Redesigning a nanobody against a Helicobacter DUF3343 protein

The target is a DUF3343 domain-containing protein from Helicobacter: MIKGYVLVFTTSSAFESEAILKDLGITIKLVPTPREFSSDCGISVYFEASKEEFDIIPNALNSAKIEYEIKKI

The starting binder is a nanobody, numbered sequentially along its chain: QVQLQESGGGLVQAGGSLRLSCAGSGRTGSIILIAWFRQAPGKEREFVSSIQFGPDPIVYRDSVKGRFTIARDNAANAVYLQMNSLKPEDTAVYYCAAKLPGATGFYWGQGTQVTVSS

Folding the sequences together gives this model.
Amino acid sequence: MIKGYVLVFTTSSAFESEAILKDLGITIKLVPTPREFSSDCGISVYFEASKEEFDIIPNALNSAKIEYEIKKI
Amino acid sequence: QVQLQESGGGLVQAGGSLRLSCAGSGRTGSIILIAWFRQAPGKEREFVSSIQFGPDPIVYRDSVKGRFTIARDNAANAVYLQMNSLKPEDTAVYYCAAKLPGATGFYWGQGTQVTVSS
């Protein structure tokens, strides 16, 4: 199980990322960005994913042309 | 509960084409997404493409975009991966996988070997 955050640069990208990952059936939650991470946006998408689910995340976000950073924990 | 069977693999020369099929049986009505993954010898399994059951989207790994096309045939209860302009680096066992709502894992097919000779 891989846990982490999708960090984004705008609020609209946070909501769009949430919708994309939710539609993929990945366990997610929209949360305040943890203070230890640098981000232009105060909202991030927390996720819990299998290794295979995780491999889809960057491909799906890239396909939607979202600017993001992924931080695994 | 859900069974998947891949077919269509084989040996092909570089530049050639193959069409993989993923036929589903069992309780397939709840599937939200079908994905193709591949695994080359000595490498980790990697995502290739996915199609959601519903209004889009289709997702491709960048390295196959423009060469591979994923499509769904609801009447046949099947998903296809058309692979064109094949390269030796596409050589792998290709797996189809189904995701159901609320599950963190996938139901996997047995895999089909694709070998692209130079």

Every structure and binding effect described here is predicted by computation, not measured.

What does I32→D do in the binder's CDR1? Predicted binding is about the same. I32 only grazes target D23, L24 and G25, and the aspartate grazes just D23, so there seems to be little packing to lose. A hydrogen bond appears elsewhere, between binder D62 and target N62, without a net benefit. The starting design remains the parent sequence, the best so far and the basis for the next replacement.

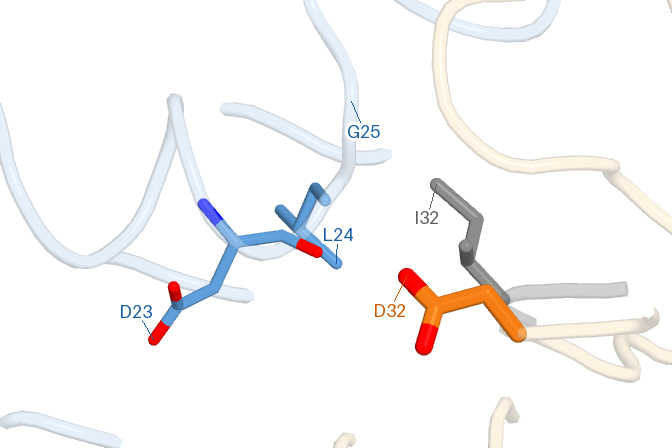
Binder I32→D beside target D23, L24 and G25, with the old side chain gray, the new one orange and target residues blue. In every panel, a dashed line is a polar contact in that particular model; the text counts only contacts that most of the models share.

How does F106→L in CDR3 fare? It is predicted to bind worse and is dropped. The binder's phenylalanine lies against target E52 and E53, whereas leucine reaches only E53, and binder E44 also stops packing against target K51. Glutamates have nonpolar carbons beneath their charged tips, and a broad ring probably covers these better than leucine can.

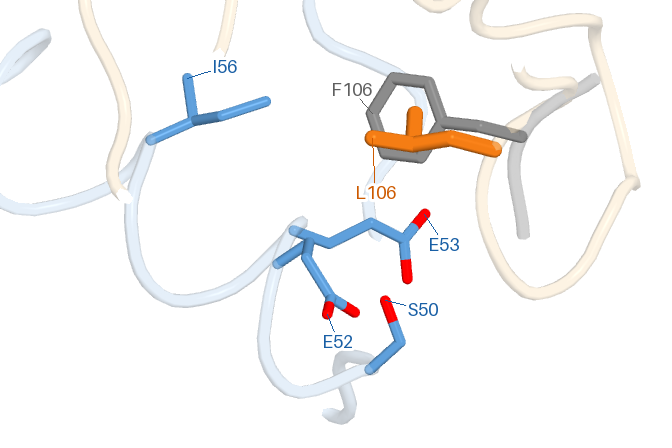
Binder F106→L with target S50, E52, E53 and I56.

What about T104→I, in the same loop? This design is predicted to bind better and becomes the parent sequence. Threonine only skims target S50 and E53, but isoleucine settles against M1, E48, A49 and S50. Nearby, binder G105 gains a backbone hydrogen bond to target E53, and binder F106 now reaches target I56. The larger, nonpolar side chain plausibly fills unused space and seats the loop more snugly.

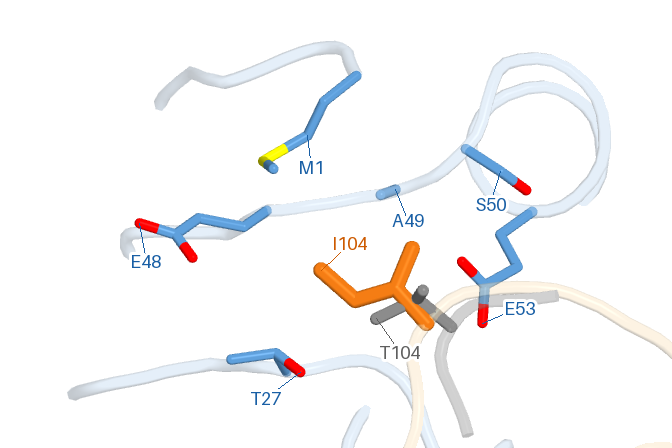
Binder T104→I with target M1, T27, E48, A49, S50 and E53.

What happens when CDR3 takes G105→R and F106→Y together? The design scores far below the parent sequence and is discarded. Previously, binder G105 bonded to target E53 and binder F106 lay across E52, E53 and I56. Now the nanobody cannot be placed reliably on the target, so there are no new contacts to compare. A bulky arginine or an added hydroxyl might disturb the loop, but neither can be singled out.

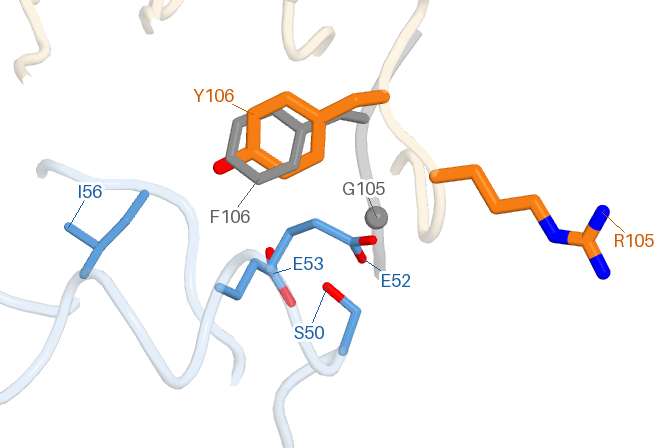
Binder G105→R and F106→Y with target S50, E52, E53 and I56.

Does I32→V in CDR1 make a difference? It is predicted to be tolerated, with no clear gain, so the parent sequence stays. Valine, a carbon smaller, keeps glancing contact with target L24 and G25 and loses it with D23. As with aspartate, the result suggests that this binder side chain contributes little.

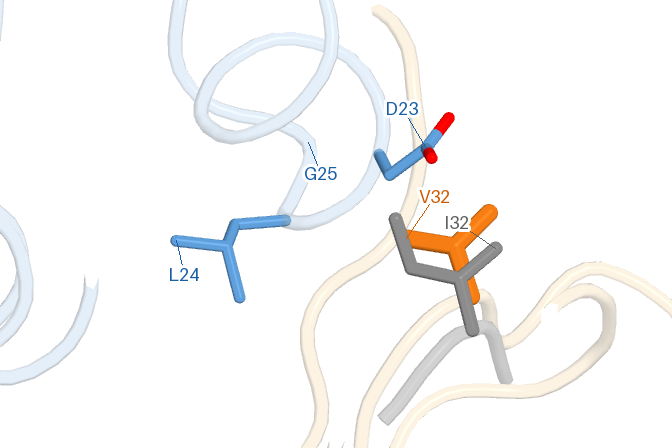
Binder I32→V with target D23, L24 and G25.

And G105→N in CDR3? It scores about level with the parent sequence and is not kept. The backbone hydrogen bond to target E53 disappears, and asparagine finds no lasting partner. Packing is also lost between binder Q52 and target L24, binder I104 and target E48, and binder F106 and target I56. The contacts do not explain why these losses cost so little.

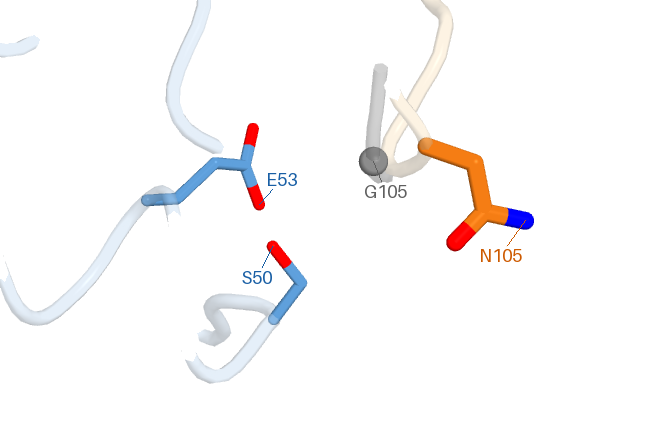
Binder G105→N with target S50 and E53.

What comes of F106→W in CDR3? Predicted binding is weaker, and phenylalanine stays. Tryptophan holds on to target E52 and I56 but gives up E53. Binder I104 also loses target M1 and E48, and the binder's framework residue F37 loses target I56, as though the larger ring were displacing its neighbors. Since leucine also scores below phenylalanine, this site appears selective for size and shape.

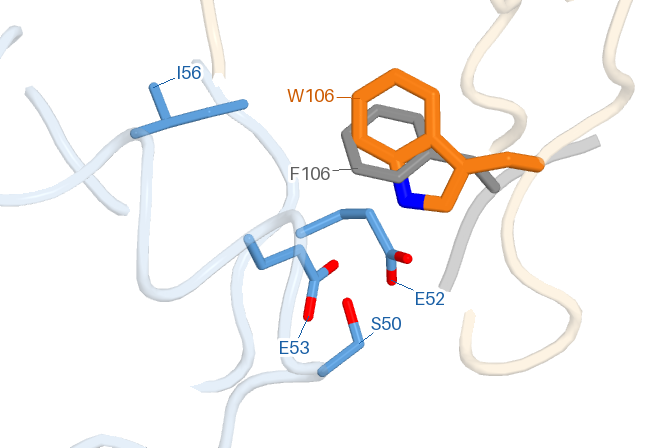
Binder F106→W with target S50, E52, E53 and I56.

How do L33→T in CDR1 and Q52→V in CDR2 work as a pair? The design is superior by the score, and both replacements enter the parent sequence. Threonine keeps leucine's contact with target L24 and adds a hydrogen bond to that residue's backbone. Valine gives up glutamine's hydrogen bond to the backbone of target D23 but rests against both D23 and L24. Binder I32 now packs against target G25 as well. Shorter, branched side chains may let these loops sit closer to the end of the target helix, though the credit cannot be divided between them.

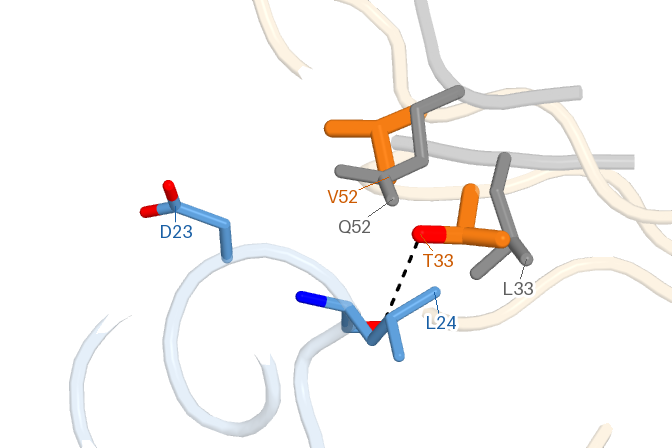
Binder L33→T and Q52→V with target D23 and L24.

What follows from combining D56→E in CDR2 with I104→A in CDR3? Predicted binding is far weaker, and neither is kept. At binder position 56 little changes, since either acid sits against the similarly charged target D23. Alanine, however, loses all of isoleucine's packing with target M1, E48, A49 and S50. In CDR1, I32 also loses its packing with target G25, and T33 its hold on target L24. Emptying the site at 104 is the likelier cause, given the earlier gain there, but this design does not isolate it.

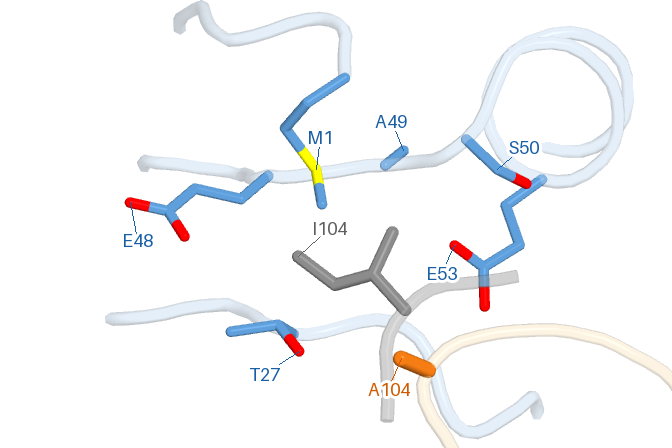
Binder I104→A with target M1, T27, E48, A49, S50 and E53.

Where does V59→G in CDR2, together with G105→E in CDR3, lead? The pair is predicted to be very damaging, and the parent sequence stands. Valine's packing against target N59 and A60 gives way to a backbone hydrogen bond to N59, while binder position 105 loses its bond to target E53. The nanobody shifts: its I32 moves from target G25 to D23 and L24, its R45 gains a backbone hydrogen bond to target K51, and its T33 lets go of target L24. Lost valine packing, a new negative charge near target E53, or both could be responsible.

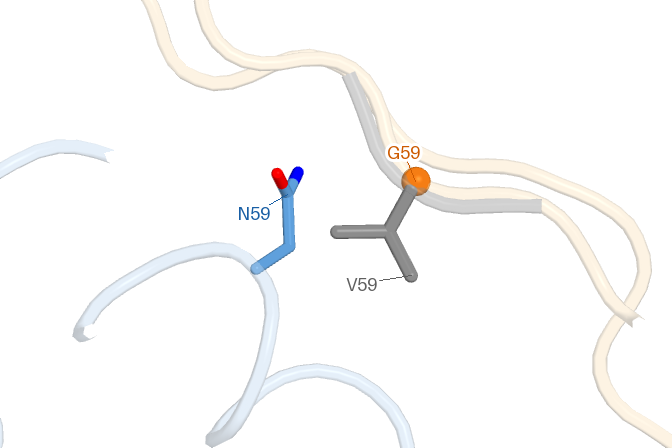
Binder V59→G with target N59, the old binder laid onto the new pose.

What is the effect of P57→R in CDR2? It is predicted to be advantageous and is carried forward. Proline makes no consistent contact, whereas arginine lies against target I20 and forms a salt bridge with target D23. Meanwhile, binder D56 is no longer pressed against D23. The gain could come from the new contacts, from separating two negative charges, or from freeing a backbone that proline constrains.

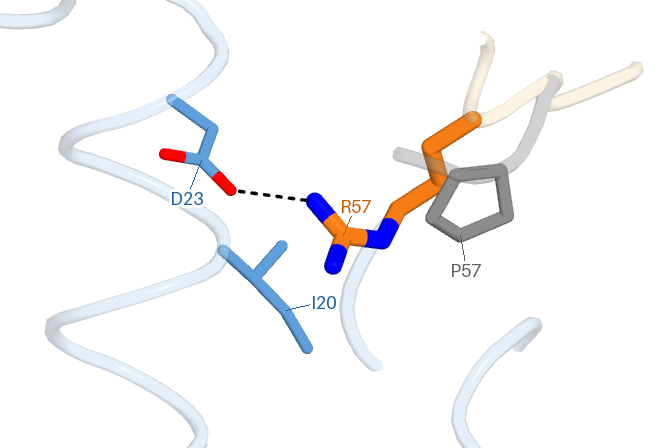
Binder P57→R with target I20 and D23.

What if that position then takes R57→H? Predicted binding is essentially unchanged, and arginine stays in the parent sequence. Histidine merely brushes target D23, with neither the salt bridge nor the packing against target I20. This suggests that the earlier gain owes more to removing proline than to arginine's particular contacts.

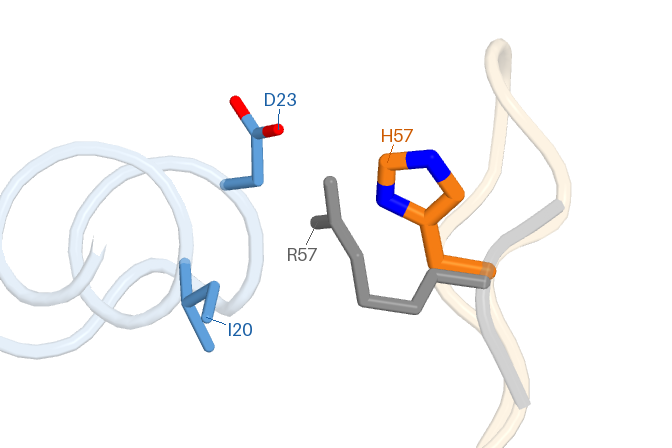
Binder R57→H with target I20 and D23.

How does the nearby CDR2 replacement P55→A compare? It scores about the same as the parent sequence and is not adopted. Proline and alanine both make only faint contact with target D23. Whatever helps at binder position 57 apparently does not extend to every proline in the loop.

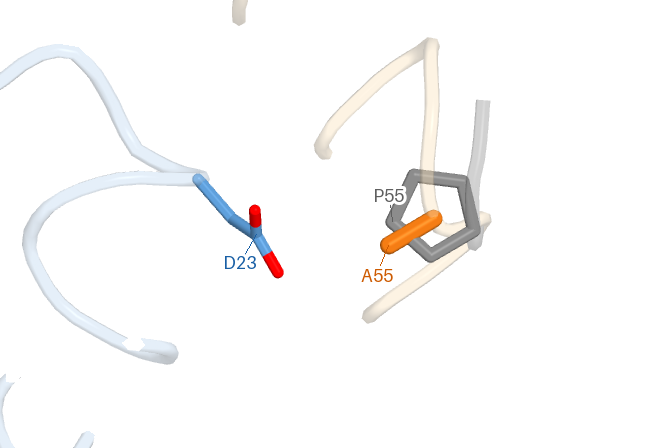
Binder P55→A with target D23.

Back in CDR1, what does I32→L change? It is predicted to be tolerated but brings no advantage, so isoleucine remains. Packing against target G25 loosens into light contact with D23, L24 and G25, while binder V59 picks up target S63. Aspartate, valine and leucine each match isoleucine in their respective comparisons, which points to a permissive position.

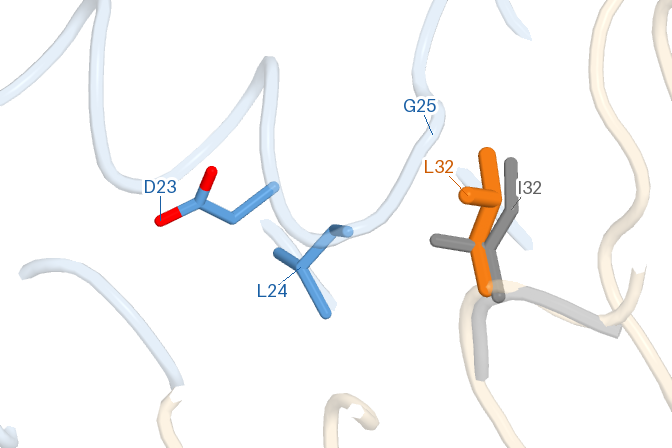
Binder I32→L with target D23, L24 and G25.

How does the design respond to K99→I in CDR3? It is predicted to bind far worse, and lysine is retained. Lysine lies along target G25 and E53 and forms a salt bridge with E53. Isoleucine keeps only G25, and binder I104 slips away from target E48 and S50. The long, positive side chain probably both offsets the acidic surface and helps hold CDR3 in place.

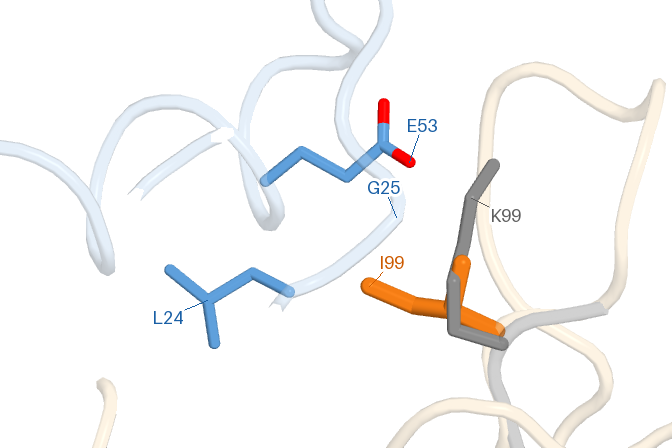
Binder K99→I with target L24, G25 and E53.

What does R57→L do in CDR2? Predicted binding is about equal, leaving the parent sequence as it is. Leucine keeps the contact with target I20 but cannot form a salt bridge with target D23. With arginine, histidine and leucine all comparable, the simplest inference is that the loop benefits from losing this proline, perhaps because binder D56 can then avoid D23.

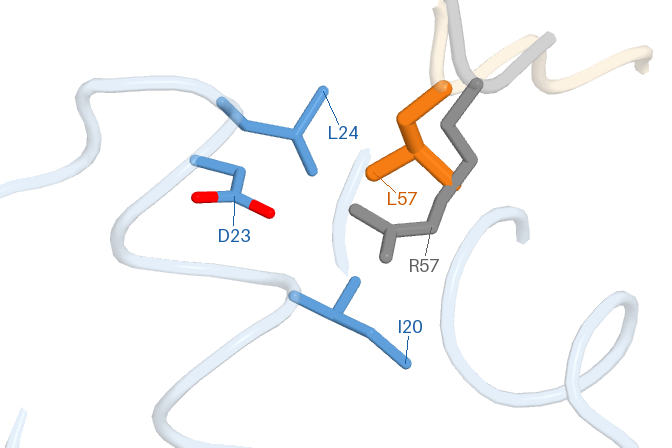
Binder R57→L with target I20, D23 and L24.

The best design overall carries L33→T, Q52→V, P57→R and T104→I. It scores far above the starting nanobody, and its interface is modelled with confidence.

Its sequence is: QVQLQESGGGLVQAGGSLRLSCAGSGRTGSIITIAWFRQAPGKEREFVSSIVFGPDRIVYRDSVKGRFTIARDNAANAVYLQMNSLKPEDTAVYYCAAKLPGAIGFYWGQGTQVTVSS

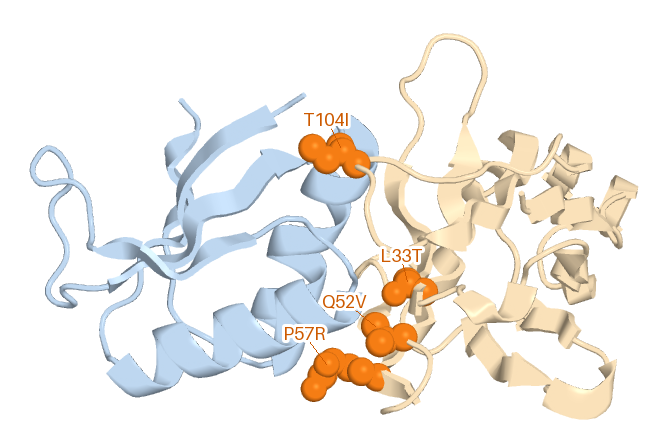
The whole final complex, with the target pale blue, the binder pale orange and side chains that differ from the start as orange spheres.

For this target, the predictions favor a CDR3 fitted closely around target residues E48 to I56. That means a positive lysine at binder position 99 to pair with target E53, a substantial nonpolar side chain such as isoleucine at 104 to cover target M1 and E48 to S50, and phenylalanine at 106. The binder's framework adds aromatic packing from F37, F47 and W108, plus salt bridges from E44 and R45 to target K51 and E52 respectively, although no replacement tests these.

Around target I20 to G25, the predictions favor binder T33 and V52 as a pair, and arginine, histidine or leucine over proline at 57. Binder positions 32 and 55 accept the replacements tried. They weigh against a nonpolar replacement like isoleucine at 99 and against leucine or tryptophan at 106. Shrinking binder I104 or V59, placing tyrosine at 106, or putting a charge at 105, where neutral asparagine is tolerated, also looks risky, though that evidence comes only from paired replacements.